The target was the formate dehydrogenase accessory protein FdhE, from Bacillaceae.

Target sequence: MYPGAGCPACGEPVRLATLEEDGKKVIHCTRCLAQWNAKRLECAHCGNDDHKTILFLTIDGDAVSQIQVCEVCHGYIKIMDTRQYIEKPSAALLDVHSIHLDYVAQDNGYLAAAEKNDLH

Starting antibody Fv, numbered sequentially along each chain: VH: EVQLLESGGGLVQPGGSLRLSCAASGFTFSNSNMSWVRQAPGKGLEWVSSIFAIEDPTYYADSVKGRFTISRDNSKNTLYLQMNSLRAEDTAVYYCAREYENKGGKLIREFVWGQGTTVTVSS VL: QAVLTQPASLSASPGASASLTCTLRSGLSVGSYYIYWYQQKPGSPPQYLLRYYSDSVKQQGSGVPSRFSGSKDASANAGILLISGLQSEDEADYYCMIFGNGAEVFGGGTKLTVL

Co-folded model of the target and the binder:
Amino acid sequence: MYPGAGCPACGEPVRLATLEEDGKKVIHCTRCLAQWNAKRLECAHCGNDDHKTILFLTIDGDAVSQIQVCEVCHGYIKIMDTRQYIEKPSAALLDVHSIHLDYVAQDNGYLAAAEKNDLH
Amino acid sequence: EVQLLESGGGLVQPGGSLRLSCAASGFTFSNSNMSWVRQAPGKGLEWVSSIFAIEDPTYYADSVKGRFTISRDNSKNTLYLQMNSLRAEDTAVYYCAREYENKGGKLIREFVWGQGTTVTVSS
Amino acid sequence: QAVLTQPASLSASPGASASLTCTLRSGLSVGSYYIYWYQQKPGSPPQYLLRYYSDSVKQQGSGVPSRFSGSKDASANAGILLISGLQSEDEADYYCMIFGNGAEVFGGGTKLTVL
């Protein structure tokens, strides 16, 4: 049983990060809009930082999106490279417009954060 | 078809240098973690070095740290291993390996190995 | 001390089963690792067979027969490669591997002879 690594302010399961200036990974709460920095090669759900077990999925023709997956807890997080955006959308909008990435991750056998918490 | 072709092996004296290359095709090289693994004659597999796709962090076995440098050129789909201060115990077949494939949004965890290139360090 | 220990050799008859062990040193728990398995035939590079974390979290390599399977023996702190219905082509060297601390760590390998 892993302690949840949800939003530090409201407890919402994490779903999304952006790549900001200098390649910094910023996790965004899609509920309360809190933001915090995270290590690029660390699982946002279980804290795993064994870099050989952190993998990335991409979609053909999509240069700005990737999915980071964890081989230890089987969670994932969507990552958007917002450095390529002229006007940066809100985290909630990014999350809604990237539902297809959730299907890709789940088709590869990875679990949504809410689903992991429910499997207690 | 995924292909990995190593080159640059040969005979070198102790203290010498060699640069190994691994030409990659059939997958998205820039999105792949890559490794060098060696095998001394009659011995088992020994990991040498890895370079990751994300921000290119590099890792080295203690036995080669400070002497070997892994690098990649994504524009040429080529992995390199610069080997300096070579020792007799570096004699081995050196394999290039790709650790996974991300193809069309499907993650395939099948390691792929090249055919190897032989490095012999002797006087 | 070696991180992963494999017996140097193992013999078994055609049609029988072989159980190849990969023991983690004390201080490491087999339950915390994916155990990767590779087959190497003479004169050839290694070939990926499978990885095993648990019965619900595992992956068979492409084209690898289902008679190859992984498991763990927690009391022995070991990963297990089971090969059932042994065939002469299964005669090879078998390596286990784990990831840890940015490294790949191989066992010393087991030479399987099919007699």

All structures and binding outcomes described here came from computation, not from experiments.

The first mutant, F to Q at light-chain position 99, was predicted to be tolerated, but it offered no gain and was not kept. The phenylalanine had rested against target K52. The mutant could not be placed reliably on the target, so contacts did not explain the tolerance.

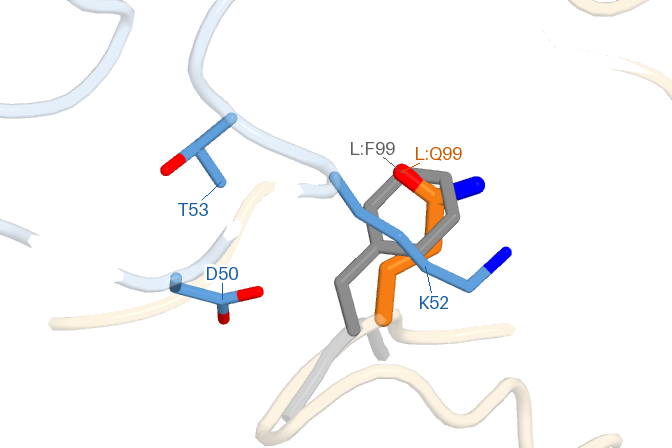
F to Q at light-chain position 99, with the old side chain in gray, the new one in orange, and target D50, K52 and T53 in blue. Here and below, any dashes link polar atoms that lie close in one sampled model; some don't hold up in repeat predictions, and the text doesn't count them.

Changing V to R at light-chain position 57 was predicted to strengthen binding greatly, and this mutant became the baseline. Arginine kept the valine's packing against target H74 and added a hydrogen bond to the backbone of target G109, probably thanks to its longer reach and polar tip. Light-chain Y34 and Y53 also settled against target H74, although two hydrogen bonds to the target's backbone were lost elsewhere.

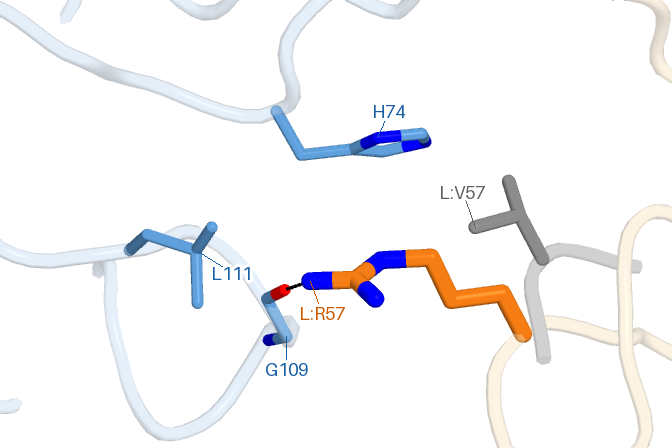
V to R at light-chain position 57, with target H74, G109 and L111.

F to S at heavy-chain position 52, together with Y to P at light-chain position 53, was far inferior by the score and was dropped. The phenylalanine had covered target H51 and F56, and the tyrosine had met target H74. No dependable model of the complex emerged. Losing either ring, or constraining the loop with proline, could have been responsible.

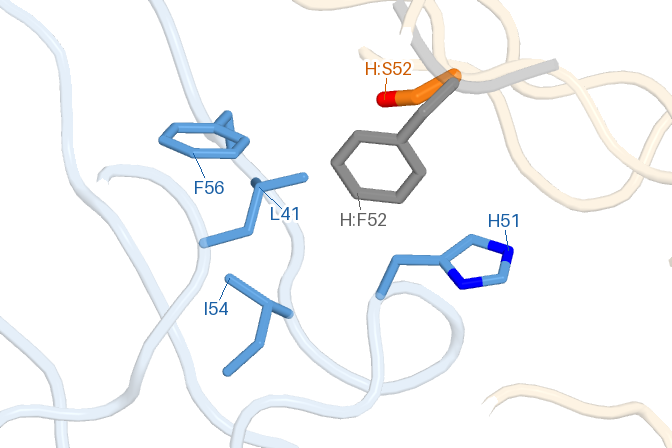
F to S at heavy-chain position 52, with target L41, H51 and F56.

G to N at heavy-chain position 105 and G to H at light-chain position 100 were jointly predicted to be advantageous, and both entered the baseline. Asparagine kept the glycine's backbone hydrogen bond to target N108, traded the one to target T58 for a bond to the backbone of target D60, and packed against target D60 and V104. Histidine, like the glycine before it, only grazed target D50. The contacts changed mainly around the asparagine, but neither substitution was tested alone.

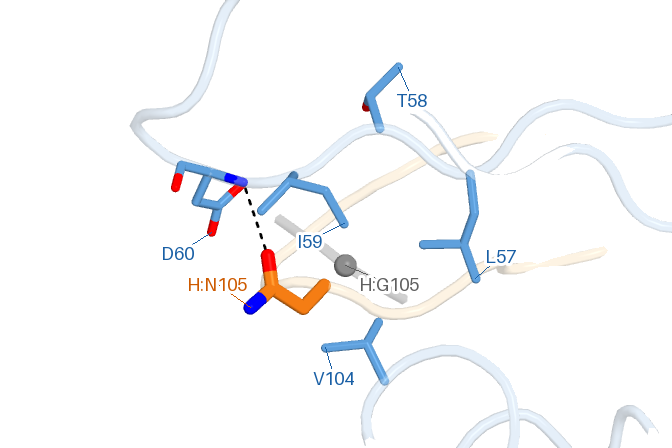
G to N at heavy-chain position 105, with target T58, D60 and V104.

A mutant with S to D at heavy-chain position 35 and F to W at light-chain position 99 was expected to be a much weaker binder, and the baseline stood. Aspartate formed a salt bridge with target K52, which serine had hardly reached, while tryptophan lay against target D50 and K52 instead of K52 and T53. Elsewhere the light chain lost contacts with target D50, H74 and G109. The bulkier ring may have disturbed the fit, though the aspartate could also have contributed.

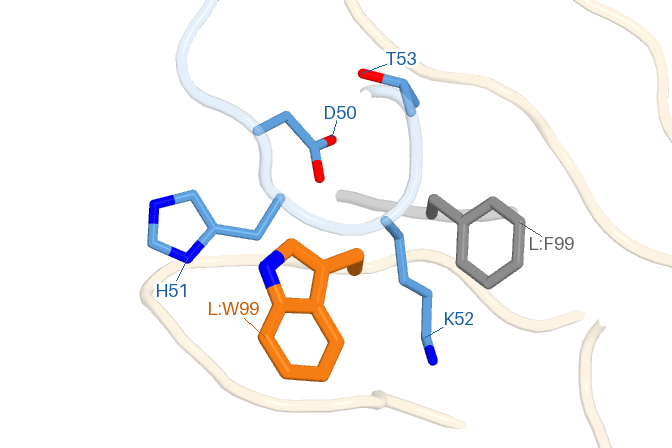
F to W at light-chain position 99, with target D50, H51, K52 and T53.

N to S at heavy-chain position 105, combined with F to G at light-chain position 99, was predicted to be severely damaging and was not adopted. Serine retained the backbone bond to target N108 but let go of target D60 and V104. Glycine gave up the packing against target K52 and T53, and heavy-chain S50 lost its hydrogen bond to that lysine. Either shortened residue might have left too little contact.

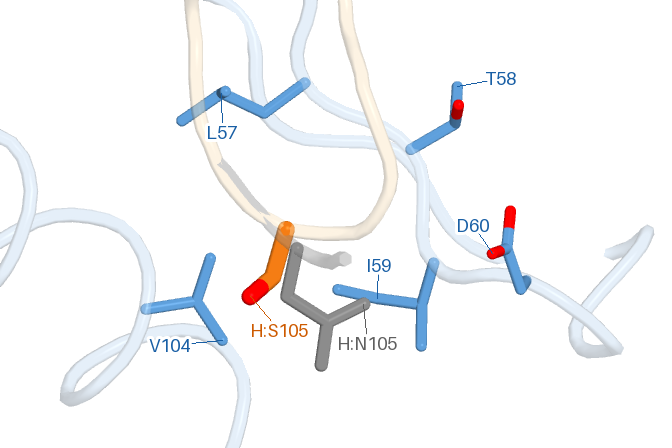
N to S at heavy-chain position 105, with target T58, D60 and V104.

Y to H at light-chain position 53 was level with the baseline by the score, so tyrosine stayed. Both rings lay against target H74, suggesting that this contact did not depend on the tyrosine hydroxyl.

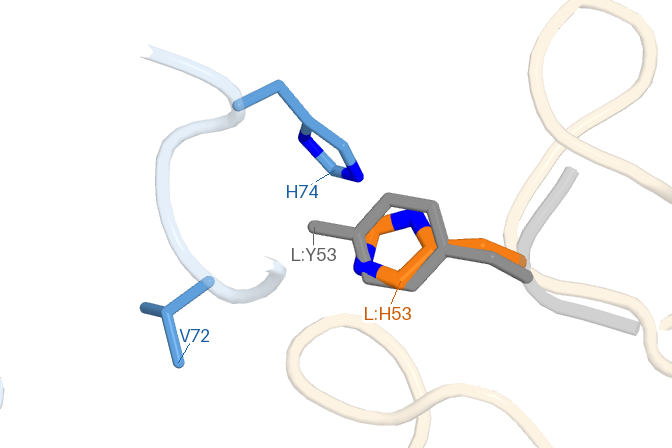
Y to H at light-chain position 53, with target V72 and H74.

The substitution of Y to F at heavy-chain position 100 was predicted to weaken binding and was set aside. The ring still met target L55, but the hydrogen bond to the backbone of target F56 disappeared, as did one between heavy-chain R109 and target Y110. New contacts with target K52 did not compensate, so here the hydroxyl appeared to be useful.

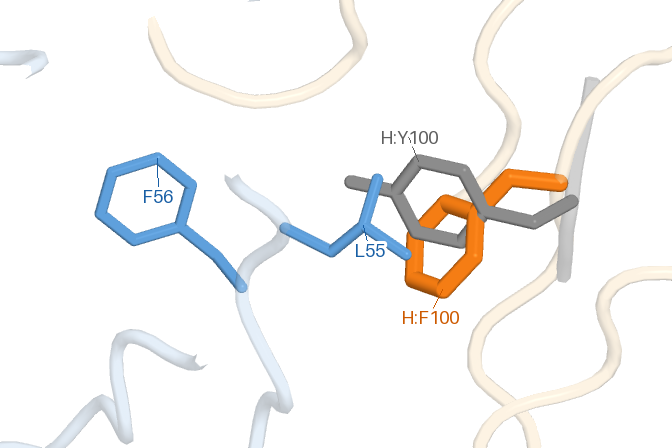
Y to F at heavy-chain position 100, with target L55 and F56.

Pairing L to Q at heavy-chain position 107 with Y to Q at light-chain position 36 was predicted to weaken binding sharply, and neither was kept. Leucine had nestled against target L55 and L57, whereas tyrosine had only brushed target E71. The mutant's binding geometry was uncertain. A polar amide plausibly suited the two target leucines poorly, but the effects of the substitutions could not be separated.

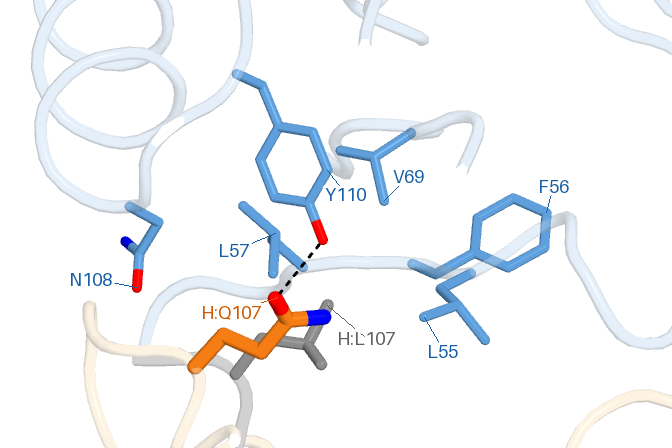
L to Q at heavy-chain position 107, with target L55, L57, N108 and Y110.

E to K at heavy-chain position 55, with R to G at light-chain position 51, was far inferior by the score and left the baseline unchanged. The glutamate had formed a salt bridge with target R40, and the framework arginine another with target E71. No trustworthy placement was obtained, but reversing one charge and deleting the other presumably spoiled these pairings.

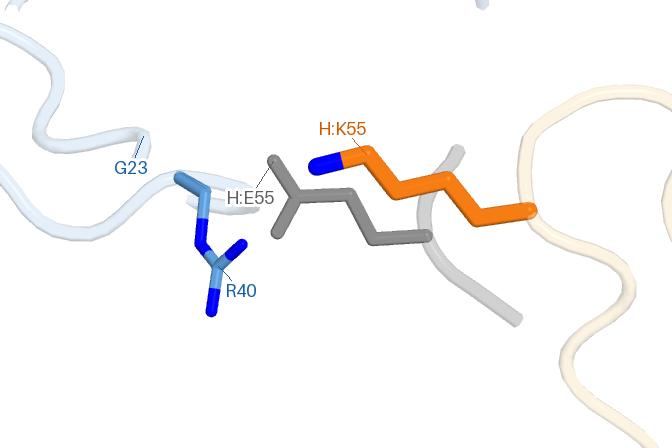
E to K at heavy-chain position 55, with target G23 and R40.

F to L at light-chain position 99 was predicted to be tolerated, without displacing the baseline. Leucine kept the packing against target K52 and lost that against target T53. An aromatic ring therefore seemed unnecessary, in keeping with the earlier glutamine result.

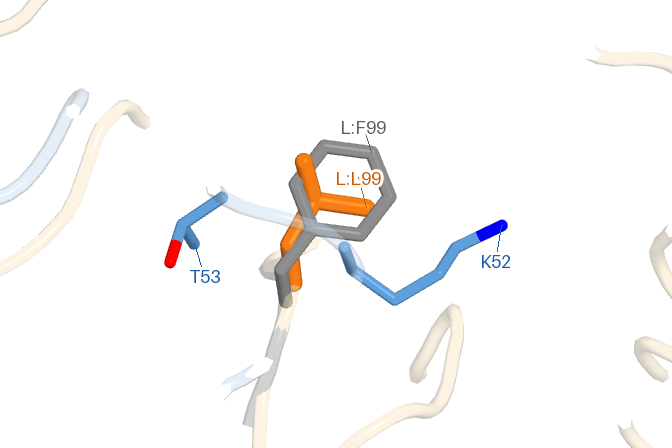
F to L at light-chain position 99, with target K52 and T53.

With E to P at light-chain position 104, the antibody was expected to be a far weaker binder, and glutamate was retained. It had lain alongside target K52 and formed a salt bridge with it. The mutant complex could not be modelled with confidence, so the cause may have been the missing charge, proline's effect on the loop, or both.

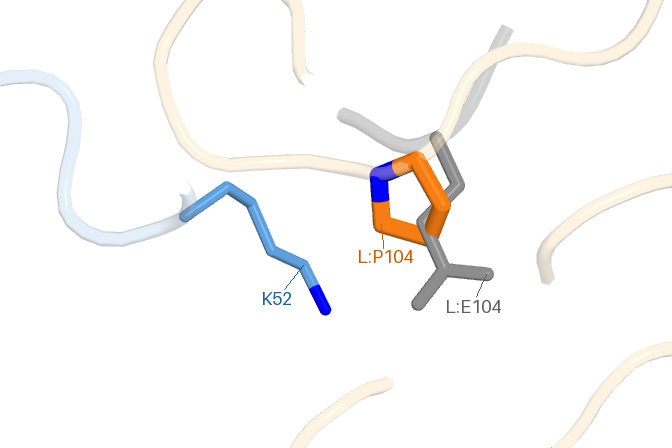
E to P at light-chain position 104, with target K52 and the mutant laid onto the baseline's pose.

L to S at heavy-chain position 107 was predicted to be damaging and was discarded. Leucine had packed against target L55 and L57 and made a backbone hydrogen bond to target N108, whereas serine scarcely reached L57. Heavy-chain N105 also lost its bond to target D60. This pointed to a need for nonpolar bulk against the target's strand.

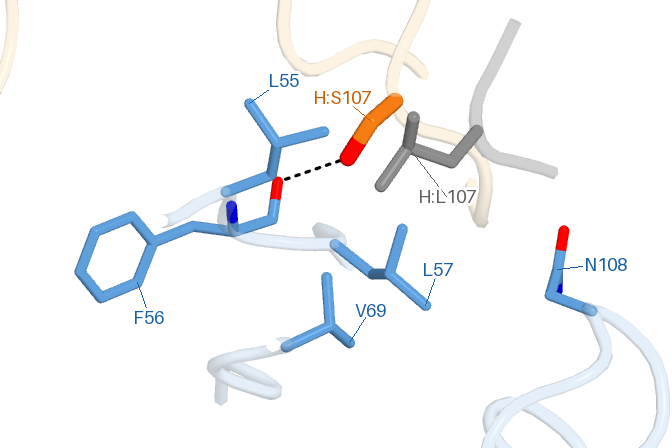
L to S at heavy-chain position 107, with target L55, L57 and N108.

F to L at heavy-chain position 52, alongside Y to F at light-chain position 53, was superior by the score, and the pair joined the baseline. The heavy-chain phenylalanine had most recently leaned on target L41, while leucine met target H51. The light-chain ring stayed against target H74. Heavy-chain W47 gained packing against target K52, although hydrogen bonds to the backbone of target F56 and D60 were lost. A closer fit around target H51 and K52 was a possible reason, but neither substitution could be credited alone.

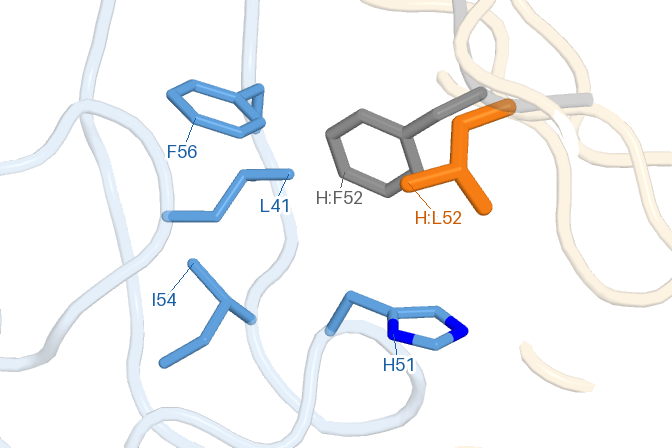
F to L at heavy-chain position 52, with target L41, H51 and F56.

L to I at heavy-chain position 107 plus R to Y at light-chain position 57 was predicted to leave binding about the same and was not carried forward. Isoleucine preserved the leucine's contacts and also reached target V69. Tyrosine, like arginine, lay against target H74 and bonded to the backbone of target G109, which suggested that reach and a hydrogen-bond donor mattered more there than charge.

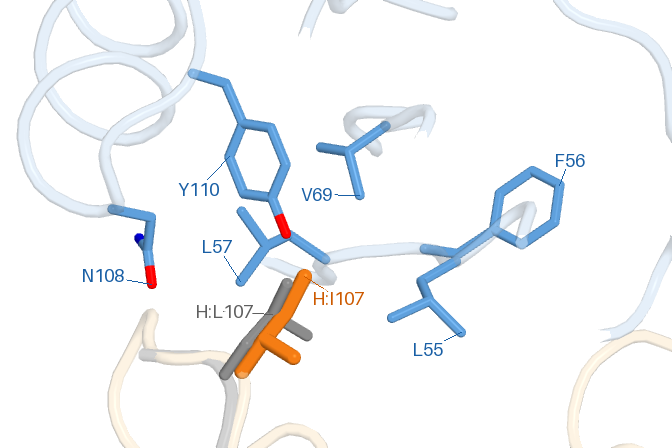
L to I at heavy-chain position 107, with target L55, L57, V69 and Y110.

Y to D at heavy-chain position 59 and Y to V at light-chain position 34 were together predicted to be highly damaging, and both tyrosines stayed. Aspartate replaced packing against target H51 with a hydrogen bond. Valine only skimmed target E71 and lost both the packing and the hydrogen bond to target H74. The smaller side chains probably could not replace the surface of the rings, though the share of each was unknown.

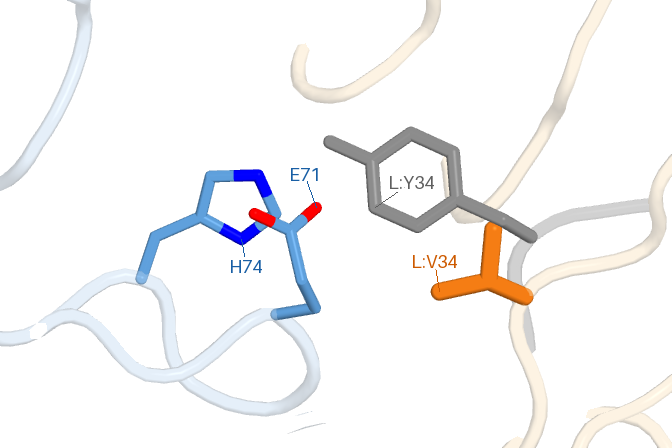
Y to V at light-chain position 34, with target E71 and H74.

On its own, F to W at light-chain position 99 was inferior by the score and was not taken up. Both rings rested against target K52 and T53, and the heavy chain even regained hydrogen bonds to target F56 and D60. The contacts did not account for the decline, though tryptophan may simply have been too large.

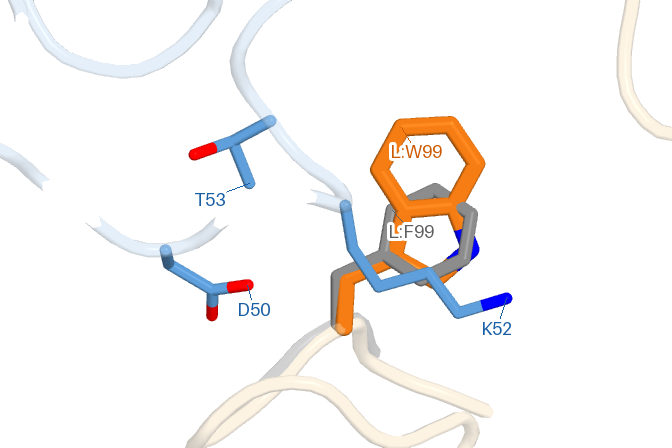
F to W at light-chain position 99, with target D50, K52 and T53.

The best design was expected to be a far stronger binder than the start, and its interface was modelled with confidence. It carried F to L at position 52 and G to N at position 105 in the heavy chain, and Y to F at position 53, V to R at position 57 and G to H at position 100 in the light chain.

Its sequence was: VH: EVQLLESGGGLVQPGGSLRLSCAASGFTFSNSNMSWVRQAPGKGLEWVSSILAIEDPTYYADSVKGRFTISRDNSKNTLYLQMNSLRAEDTAVYYCAREYENKGNKLIREFVWGQGTTVTVSS VL: QAVLTQPASLSASPGASASLTCTLRSGLSVGSYYIYWYQQKPGSPPQYLLRYFSDSRKQQGSGVPSRFSGSKDASANAGILLISGLQSEDEADYYCMIFHNGAEVFGGGTKLTVL

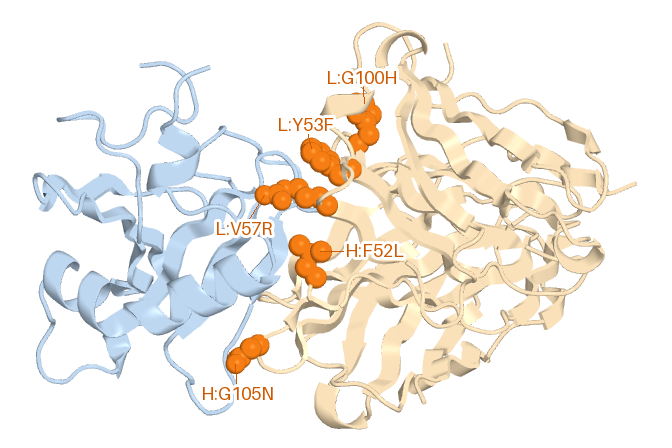
The whole final complex, with the target in pale blue, the binder in pale orange and the side chains that differ from the start as orange spheres.

Overall, the predictions favored a binder that surrounded target K52 with acidic side chains at heavy-chain 99 and light-chain 104, and with serines at heavy-chain 35 and 50. Along the target strand bearing L55 and L57, they favored leucine or isoleucine at heavy-chain 107 and tyrosine at heavy-chain 100, accompanied by asparagines at heavy-chain 102 and 105. Around target H74, they favored rings at light-chain 34 and 53 and, most clearly, a long hydrogen-bond donor at light-chain 57 that could reach the backbone of target G109. The best design also covered target H51 with heavy-chain L52 and Y59, and paired heavy-chain E55 with target R40 and light-chain R51 with target E71.

Single substitutions argued against serine at heavy-chain 107, phenylalanine at heavy-chain 100, proline at light-chain 104 and tryptophan at light-chain 99, where leucine and glutamine were tolerated. With less certainty about each position, the paired mutants argued against removing salt-bridging charges or replacing interface rings with much smaller residues.